Nanobody mutations at the surface of a bacterial RNA methyltransferase

This site on a bacterial RNA methyltransferase posed a mixed chemical problem. Flexible methionines and flat phenylalanines lay across its strands and loops, interspersed with lysines, arginines and a few aspartates. A binder had to cover an irregular nonpolar surface while leaving the nearby charges either solvated or paired.

Target sequence: MAYSEYLADRVRPRLKGKGELEEKKMMGGLIFMVNGKMCLGIMFDKKSEEDKLMVRVGKLNYEVLLTKTGSKPMDFTGKPLRGFLFVGPDGIDAEDDLDFWVEKALEFNRLLNQ

Starting nanobody (VHH): EVQLVESGGGLVQPGGSLRLSCAASGFTFSFSWMSWVRQAPGKGLEWVATILFDGDYKDYVDSVKGRFTISRDNAKKSLYLQMNSLRAEDTAVYYCAKERGPFSPAFSRGQGTLVTVSS

Modelled complex:
Amino acid sequence: MAYSEYLADRVRPRLKGKGELEEKKMMGGLIFMVNGKMCLGIMFDKKSEEDKLMVRVGKLNYEVLLTKTGSKPMDFTGKPLRGFLFVGPDGIDAEDDLDFWVEKALEFNRLLNQ
Amino acid sequence: EVQLVESGGGLVQPGGSLRLSCAASGFTFSFSWMSWVRQAPGKGLEWVATILFDGDYKDYVDSVKGRFTISRDNAKKSLYLQMNSLRAEDTAVYYCAKERGPFSPAFSRGQGTLVTVSS
């Protein structure tokens, strides 16, 4: 119980038809794999008590995308993991905002599979 | 139970090379984000490098970029660190680390392997 099924149900339709899809429970959340590569995730942040979308955007667009509403660095071992970010409710509550982030993840996923 | 066993450390001259290995067991290695961290004498832990389970993500602390290469073999449940052009500042105990998740401050690590870079 480390991710929102409501948020998962919002994400699933947006990934339909975008490649070979697989969902994996790992890192305390739900990871969406597209064509064998991590694409998106859903994780509960106990500190903020918020469900967050993990978005794999790649290193090239990372700094620009961190300026967007609701986006935050994804830290492991106290360091930002460049190329991954979290988006909290302020950045995904609107459906158009969720569409934006899902499309950014899919753009990078397509580059990984070129 | 998570078990991580580091090996391959030793004494080496500046400019030399070492290859560190980490044998992992007690968890699904192929689903894990793995890191190397190090602790120099009298210092705190420093993150060195991270590799994602699908092999397409690697990142390094700036001081080792171009000199160190992280790699993994999921079939052998092994993590590696190739260290080239070693400097005295690389002297440390090196730990293989399993990440617990992005909101967890803790990670699992082994006992470490000592690397000494000295003339």
């Amino acid at each position: 119980m480390a991710y929102s099924e409501y948020l998962a149900d919002r994400v699933r339709p947006r990934l339909k038809g975008k490649g070979e899809l697989e969902e994996k429970k790992m890192m305390g959340g739900l990871i969406f794999m597209v064509n064998g590569k991590m694409c998106l995730g859903i994780m509960f942040d106990k500190k903020s008590e918020e469900d967050k979308l993990m978005v794999r955007v790649g290193k090239l667009n990372y700094e620009v995308l961190l300026t967007k509403t609701g986006s935050k660095p994804m830290d492991f071992t106290g360091k930002p993991l460049r190329g991954f970010l979290f988006v909290g409710p302020d950045g995904i509550d609107a459906e158009d905002d969720l569409d934006f982030w899902v499309e950014k993840a899919l753009e990078f996923n397509r580059l990984l599979n070129q | 139970e998570v078990q991580l066993v580091e090996s391959g450390g030793g004494l080496v001259q500046p400019g030399g090379s070492l290859r560190l290995s980490c044998a992992a067991s007690g968890f699904t290695f192929s689903f894990s984000w793995m890191s190397w961290v190090r602790q120099a004498p009298g210092k705190g832990l420093e993150w060195v490098a991270t590799i994602l389970f699908d092999g397409d993500y690697k990142d390094y602390v700036d001081s080792v970029k171009g000199r160190f290469t992280i790699s993994r073999d999921n079939a052998k449940k092994s993590l590696y660190l190739q260290m080239n052009s070693l400097r005295a500042e690389d002297t440390a105990v090196y730990y293989c680390a399993k990440e617990r998740g992005p909101f967890s401050p803790a990670f699992s690590r082994g006992q470490g392997t000592l690397v000494t870079v000295s003339s």

All structures and outcomes were computed rather than measured, with effects on binding inferred from how each modelled interface was rated. Residues were numbered sequentially along each chain, without an antibody numbering scheme. Every mutant was made from the current lead, initially the starting nanobody, and compared with it. Below, target residues are always identified as such, and all others belong to the nanobody.

1. D54T/D56S replaced both aspartates of a short CDR2 stretch. D54 had formed a salt bridge with target R56 and a hydrogen bond to the target M38 backbone, while D56 had paired with target K37. The mutant was strongly disfavored by the calculation. It could not be placed reliably, perhaps because neutral hydroxyls were poor substitutes for carboxylates beside these basic residues.

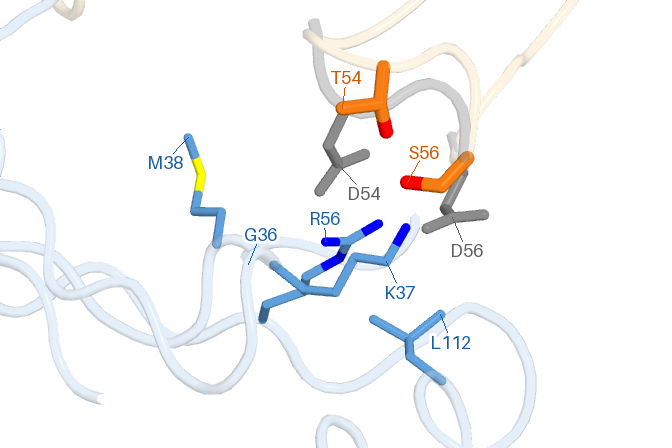
D54T/D56S laid onto the earlier pose near target K37, M38 and R56, with old side chains in gray, new ones in orange and target residues in blue. In every panel, a dashed line is a polar contact in that particular model; the text goes by what most predictions agree on, which may be fewer bonds.

2. Y57N/R100G altered CDR2 and CDR3. Y57 had rested against target K59, L81, R82 and F84 and hydrogen-bonded to the target R82 backbone, whereas R100 had no consistent partner. The pair was predicted to be harmful. No dependable binding orientation emerged; loss of the tyrosine ring was a plausible cause, although glycine might also have loosened CDR3.

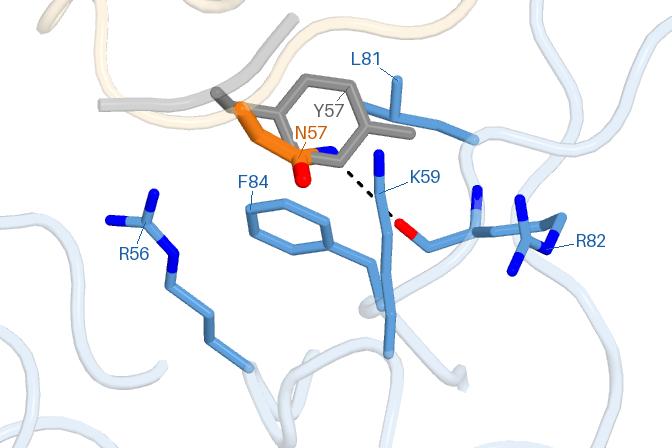
Y57N beside target K59, L81, R82 and F84.

3. Y57M/R100Y again changed the tyrosine lying against target L81, R82 and F84, along with the unengaged arginine. It was expected to reduce affinity. M57 kept only the contact with target F84, and Y100 found no lasting partner. Methionine probably supplied some nonpolar surface without replacing the ring's breadth or its hydrogen bond.

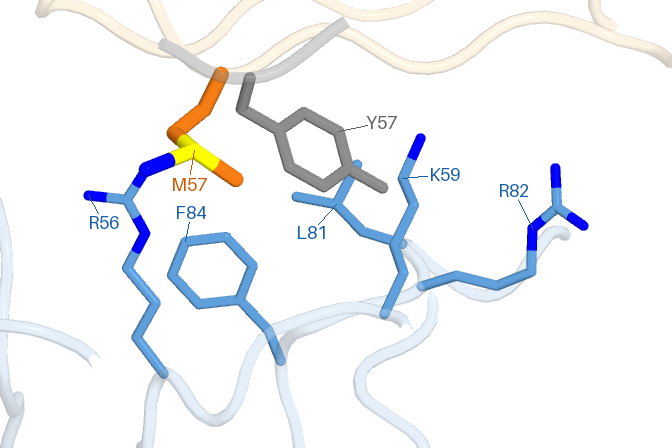
Y57M with target K59, L81, R82 and F84.

4. E99P/P102F changed CDR3, where E99 had touched target F76 and P102 had met target M43, M74, F76 and F86. The calculation strongly favored this mutant, and it became the current lead. P99 lay against target M27 and F76, while F102 settled among target M26, M27, M43 and M74. Methionines mold well around aromatic rings, and removing a charge from beside a phenylalanine may also have helped, but the contributions were not separated.

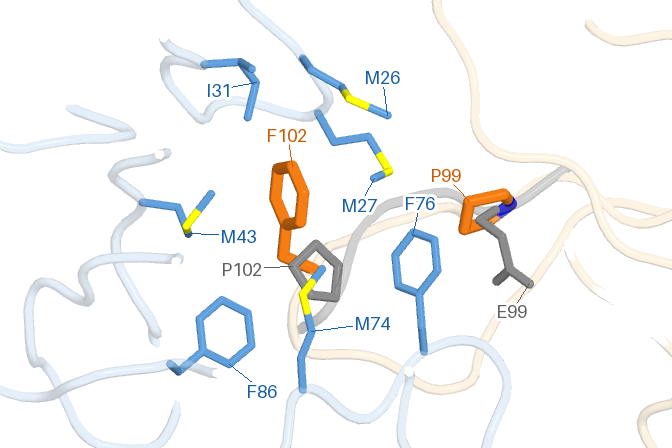
E99P and P102F among target M26, M27, M43, M74 and F76.

5. P99G/G101D/F103L also lay within CDR3. P99 had contacted target M27 and F76, G101 had grazed the same residues, and F103 had covered target M43, F44, D45, K52 and F86. The combination was predicted to be deleterious. G99 and D101 made only marginal contact, and L103 no longer reached target F44 or K52. Thinner nonpolar coverage and a new charge near methionine were both possible costs.

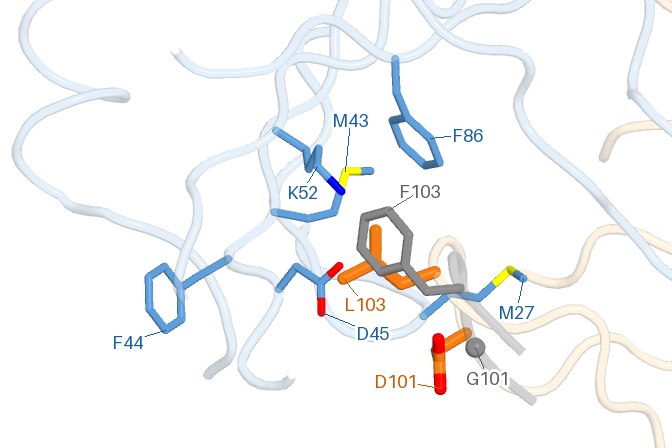
G101D and F103L with target M27, M43, F44, D45, K52 and F86.

6. D54M/P99F/F103K replaced the aspartate engaging target K37, M38 and R56, the proline against target M27 and F76, and the ring over target M43, F44 and F86. It was expected to reduce affinity greatly. M54 touched target M33, F99 retained the proline's partners, and K103 ended up near target K46. Likely penalties included the lost polar bonds of D54 and the exchange of hydrophobic packing for repulsion between lysines.

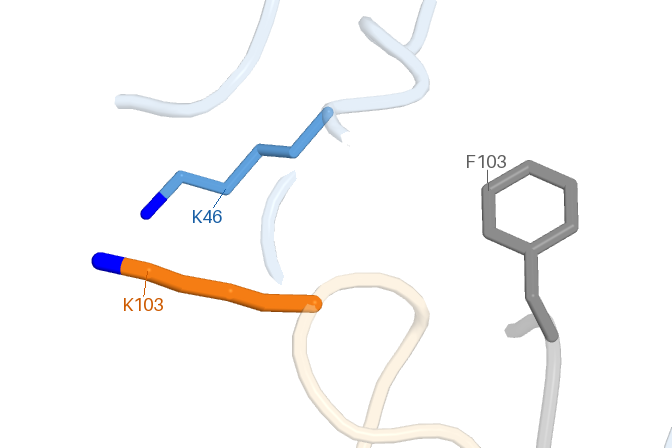
F103K near target K46, with the earlier binder laid onto the new pose.

7. W33M/D59W/F102M involved every CDR. W33 in CDR1 had spanned target M26, M38, M74, F76, L81 and F84, D59 had formed salt bridges with target K59 and R82, and F102 had occupied the target's methionine cluster. The mutant was disfavored by the calculation. The nanobody shifted, placing M33 against target M27 and M74 and M102 against target M27, M43, M74 and F86. W59 reached target L81, F84 and the R82 backbone, which apparently did not repay the lost rings and ion pairs.

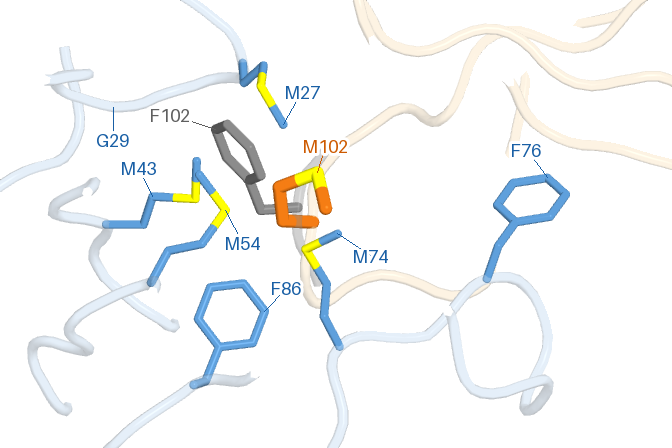
F102M among target M27, M43, M74, F76 and F86.

8. L52V/D56S shortened side chains in CDR2. L52 had touched target M38, while D56 had paired with target K37, contacted target L112 and hydrogen-bonded through its backbone to target R56. The mutations were predicted to be very harmful. V52 still met target M38, but S56 merely brushed target R56. The missing carboxylate was the likelier cause, though valine could have contributed.

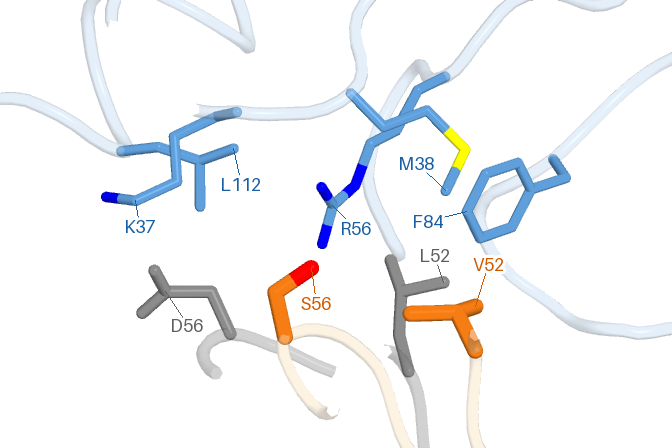
L52V and D56S near target K37, M38, R56 and L112.

9. W33Y/D59E/F102V changed the tryptophan spanning the target's nonpolar patch, the aspartate paired with target K59 and R82, and the phenylalanine among the target's methionines. The calculation strongly disfavored it. Y33 covered only target M27, F76 and L81, E59 leaned on target R82 without a salt bridge, and V102 met target M27, M74 and F86. Preserving aromatic character or charge seemed insufficient once side-chain dimensions changed.

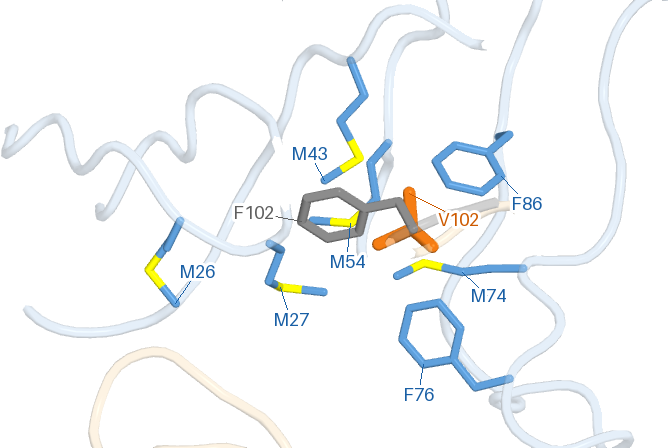
F102V with target M26, M27, M43, M74 and F86.

10. W33V alone replaced the indole that had lain across target M26, M38, M74, F76, L81 and F84. It was predicted to be highly deleterious. Valine reached only target F76, and neighboring CDR1 and CDR2 contacts also disappeared. This isolated the importance of W33, most likely because a small branched side chain could not span so broad a patch.

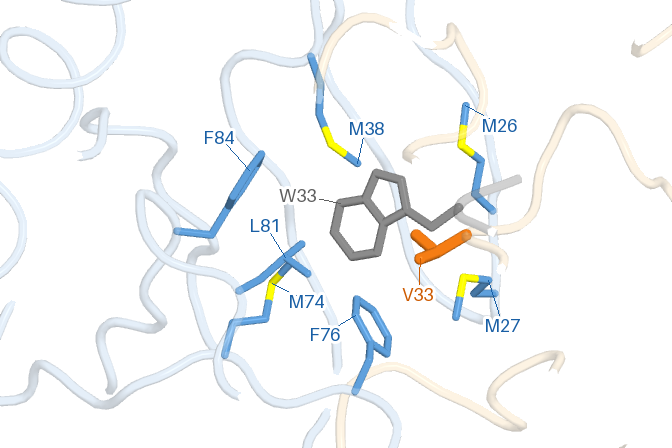
W33V facing target M26, M38, M74, F76, L81 and F84.

11. D59L/F102L put leucine in place of both the acid paired with target K59 and R82 and the ring touching target M26, M27, M43 and M74. The mutant was expected to reduce affinity sharply. Its placement was too uncertain for contacts to be assigned. Leucine offered neither charge nor an aromatic face, and either absence could have mattered.

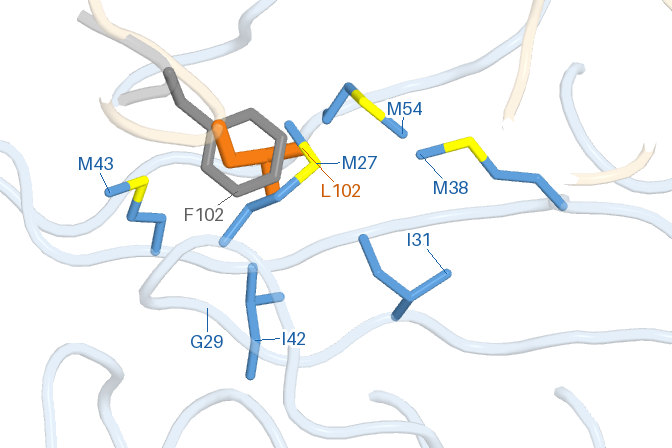
F102L near target M27, I31, M38, M43 and M54.

12. F103L by itself changed the CDR3 ring covering target M43, F44, D45, K52 and F86. The mutation was predicted to be harmful. Leucine retained target M43, D45 and F86 but fell short of target F44 and K52, and W33 lost contact with target F76. These losses apparently outweighed gains such as a backbone hydrogen bond between F102 and target M27.

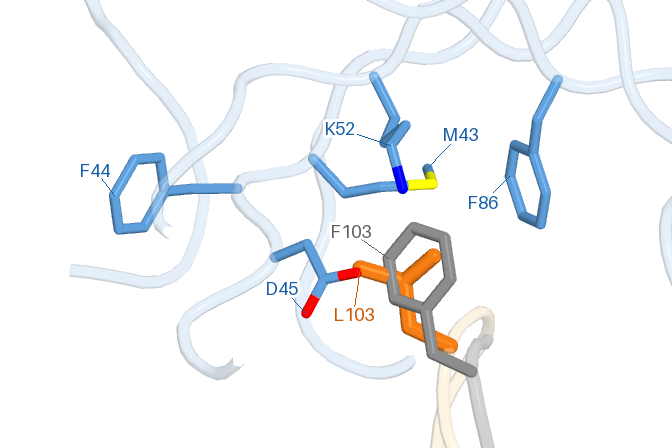
F103L against target M43, F44, D45, K52 and F86.

13. S32Y enlarged a CDR1 serine that had made no persistent contact with the target. It was disfavored by the calculation. Y32 reached target M27, but F31 parted from target K24 and D54 from target K37. Accommodating the ring may have cost more in the neighboring loops than its own contact returned.

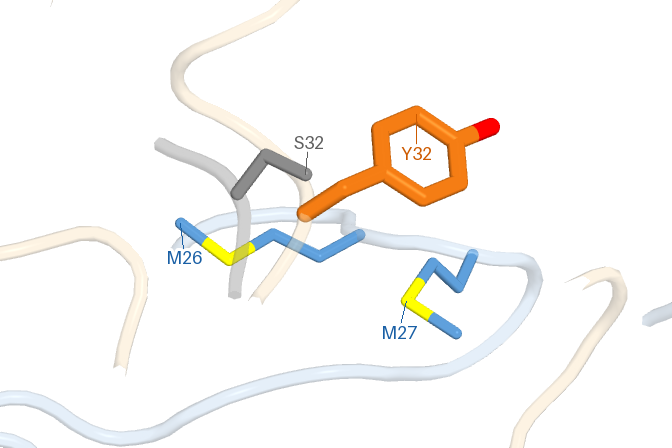
S32Y beside target M26 and M27.

14. S32Y/F103L/P105R changed the unengaged serine, the ring over target M43, F44, D45, K52 and F86, and a CDR3 proline that had only skimmed target T77. The combination was predicted to be beneficial, and all three mutations entered the current lead. Y32 and L103 made the same contacts as in their single mutants, while R105 formed a salt bridge with target D75 and lay along target F76 and G78. D56 also gained a salt bridge with target R56. Since S32Y and F103L had each been disfavored alone, the arginine was the likely source of the gain, although it was never tested separately.

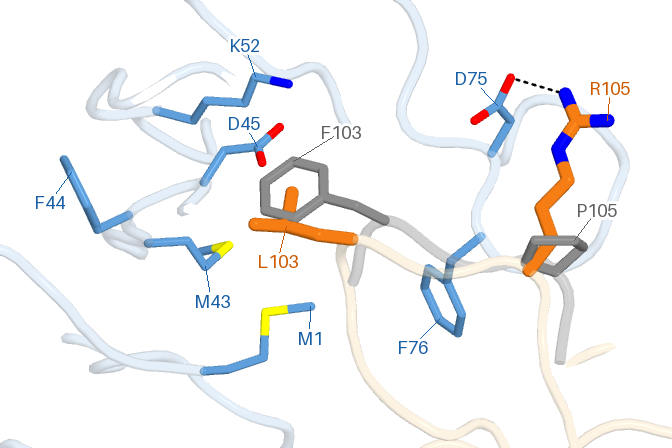
F103L and P105R with target M43, F44, D45, K52, D75 and F76.

15. Y57F/G101K changed the tyrosine that had touched target R82 and F84 and hydrogen-bonded to the target R82 backbone, plus the glycine grazing target M27 and F76. The calculation strongly disfavored the pair. No trustworthy complex resulted. Removing the hydroxyl or bringing a long cation near nonpolar residues could each have been responsible.

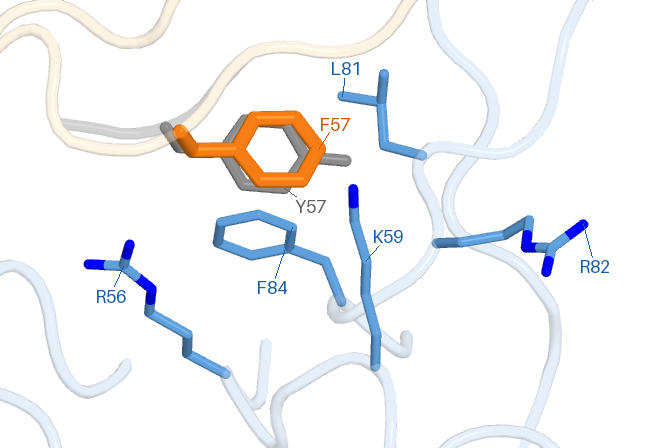
Y57F near target K59, L81, R82 and F84.

16. G101S added a small polar side chain where glycine had been in faint contact with target M27 and F76. It was predicted to be neutral and was not carried forward. Serine touched the same residues just as lightly, suggesting room for a small group but little for it to bind.

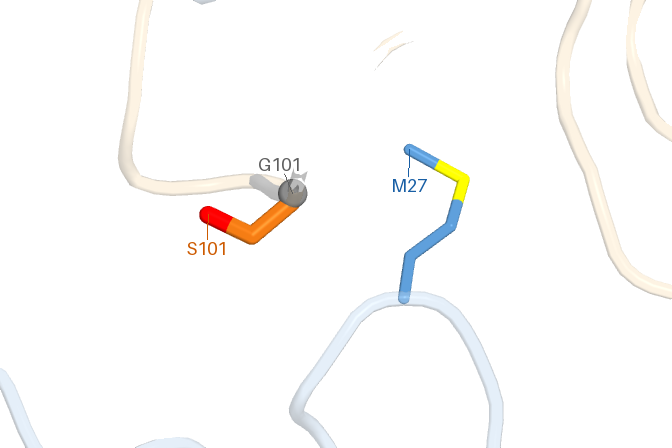
G101S next to target M27.

17. L52S replaced a CDR2 leucine that by then only brushed target M38 and R56. It was expected to enhance affinity and joined the current lead. S52 itself scarcely met target M38, but F53 gained packing with target K24, D56 with target K37 and Y57 with target L81. The serine's own contacts did not explain the gain; a smaller, polar residue may have let the surrounding loop settle closer.

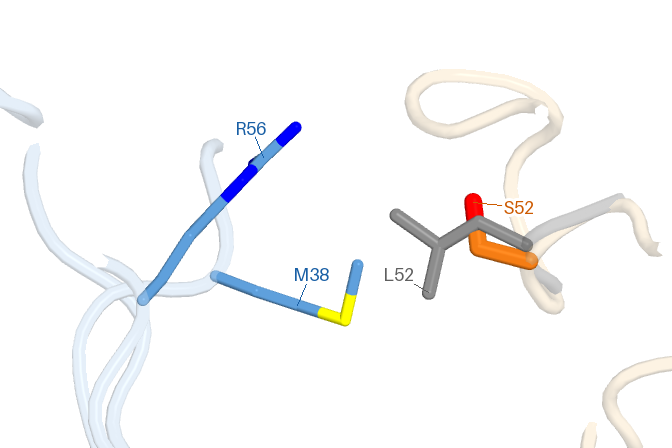
L52S near target M38 and R56.

18. Y57D put an acid in place of the tyrosine resting on target L81, R82 and F84 and bonded to the target R82 backbone. It was predicted to be very harmful. D57 formed a salt bridge with target R56 and still touched target F84, but lost the other contacts. The new ion pair seemed a poor exchange for the ring and its hydroxyl.

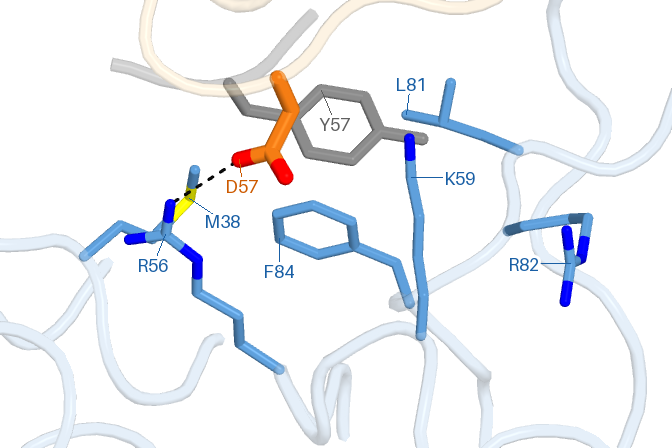
Y57D among target R56, K59, L81, R82 and F84.

The best design overall was mutant 17, which carried S32Y/L52S/E99P/P102F/F103L/P105R. The calculation strongly favored it over the starting nanobody, and its interface was predicted with confidence.

Final sequence: EVQLVESGGGLVQPGGSLRLSCAASGFTFSFYWMSWVRQAPGKGLEWVATISFDGDYKDYVDSVKGRFTISRDNAKKSLYLQMNSLRAEDTAVYYCAKPRGFLSRAFSRGQGTLVTVSS

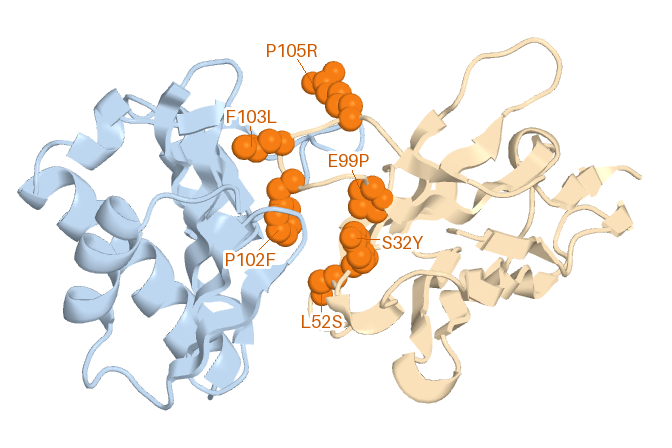
The whole final complex, with the target in pale blue, the nanobody in pale orange and the side chains that differ from the start as orange spheres.

Overall, the predictions favored broad aromatic side chains over the target's nonpolar center. W33 spanned target M27, M38, M74, F76, L81 and F84, and Y57 combined ring packing with a hydrogen bond to the target R82 backbone. F102, introduced together with P99, filled the methionine cluster, and every mutant replacing it was disfavored, though always alongside other mutations. F53 covered target M26, M33 and M38 but was never varied.

Around that center, the predictions favored complementary charges: D56 against target K37 and R56, D59 against target K59 and R82, and R105 against target D75. The case for D54 was less certain, since it was changed only in combinations and had no steady contact in the final model. Serine was preferred to leucine at position 52, and position 101 accepted glycine or serine. Position 103 suited a hydrophobic residue, although leucine there and tyrosine at 32 were favored only together with R105. The changes to avoid, on these predictions, were shrinking W33, replacing Y57, neutralizing the CDR2 acids, placing charges at 101 or 103, and giving up broad aromatic packing for an isolated salt bridge.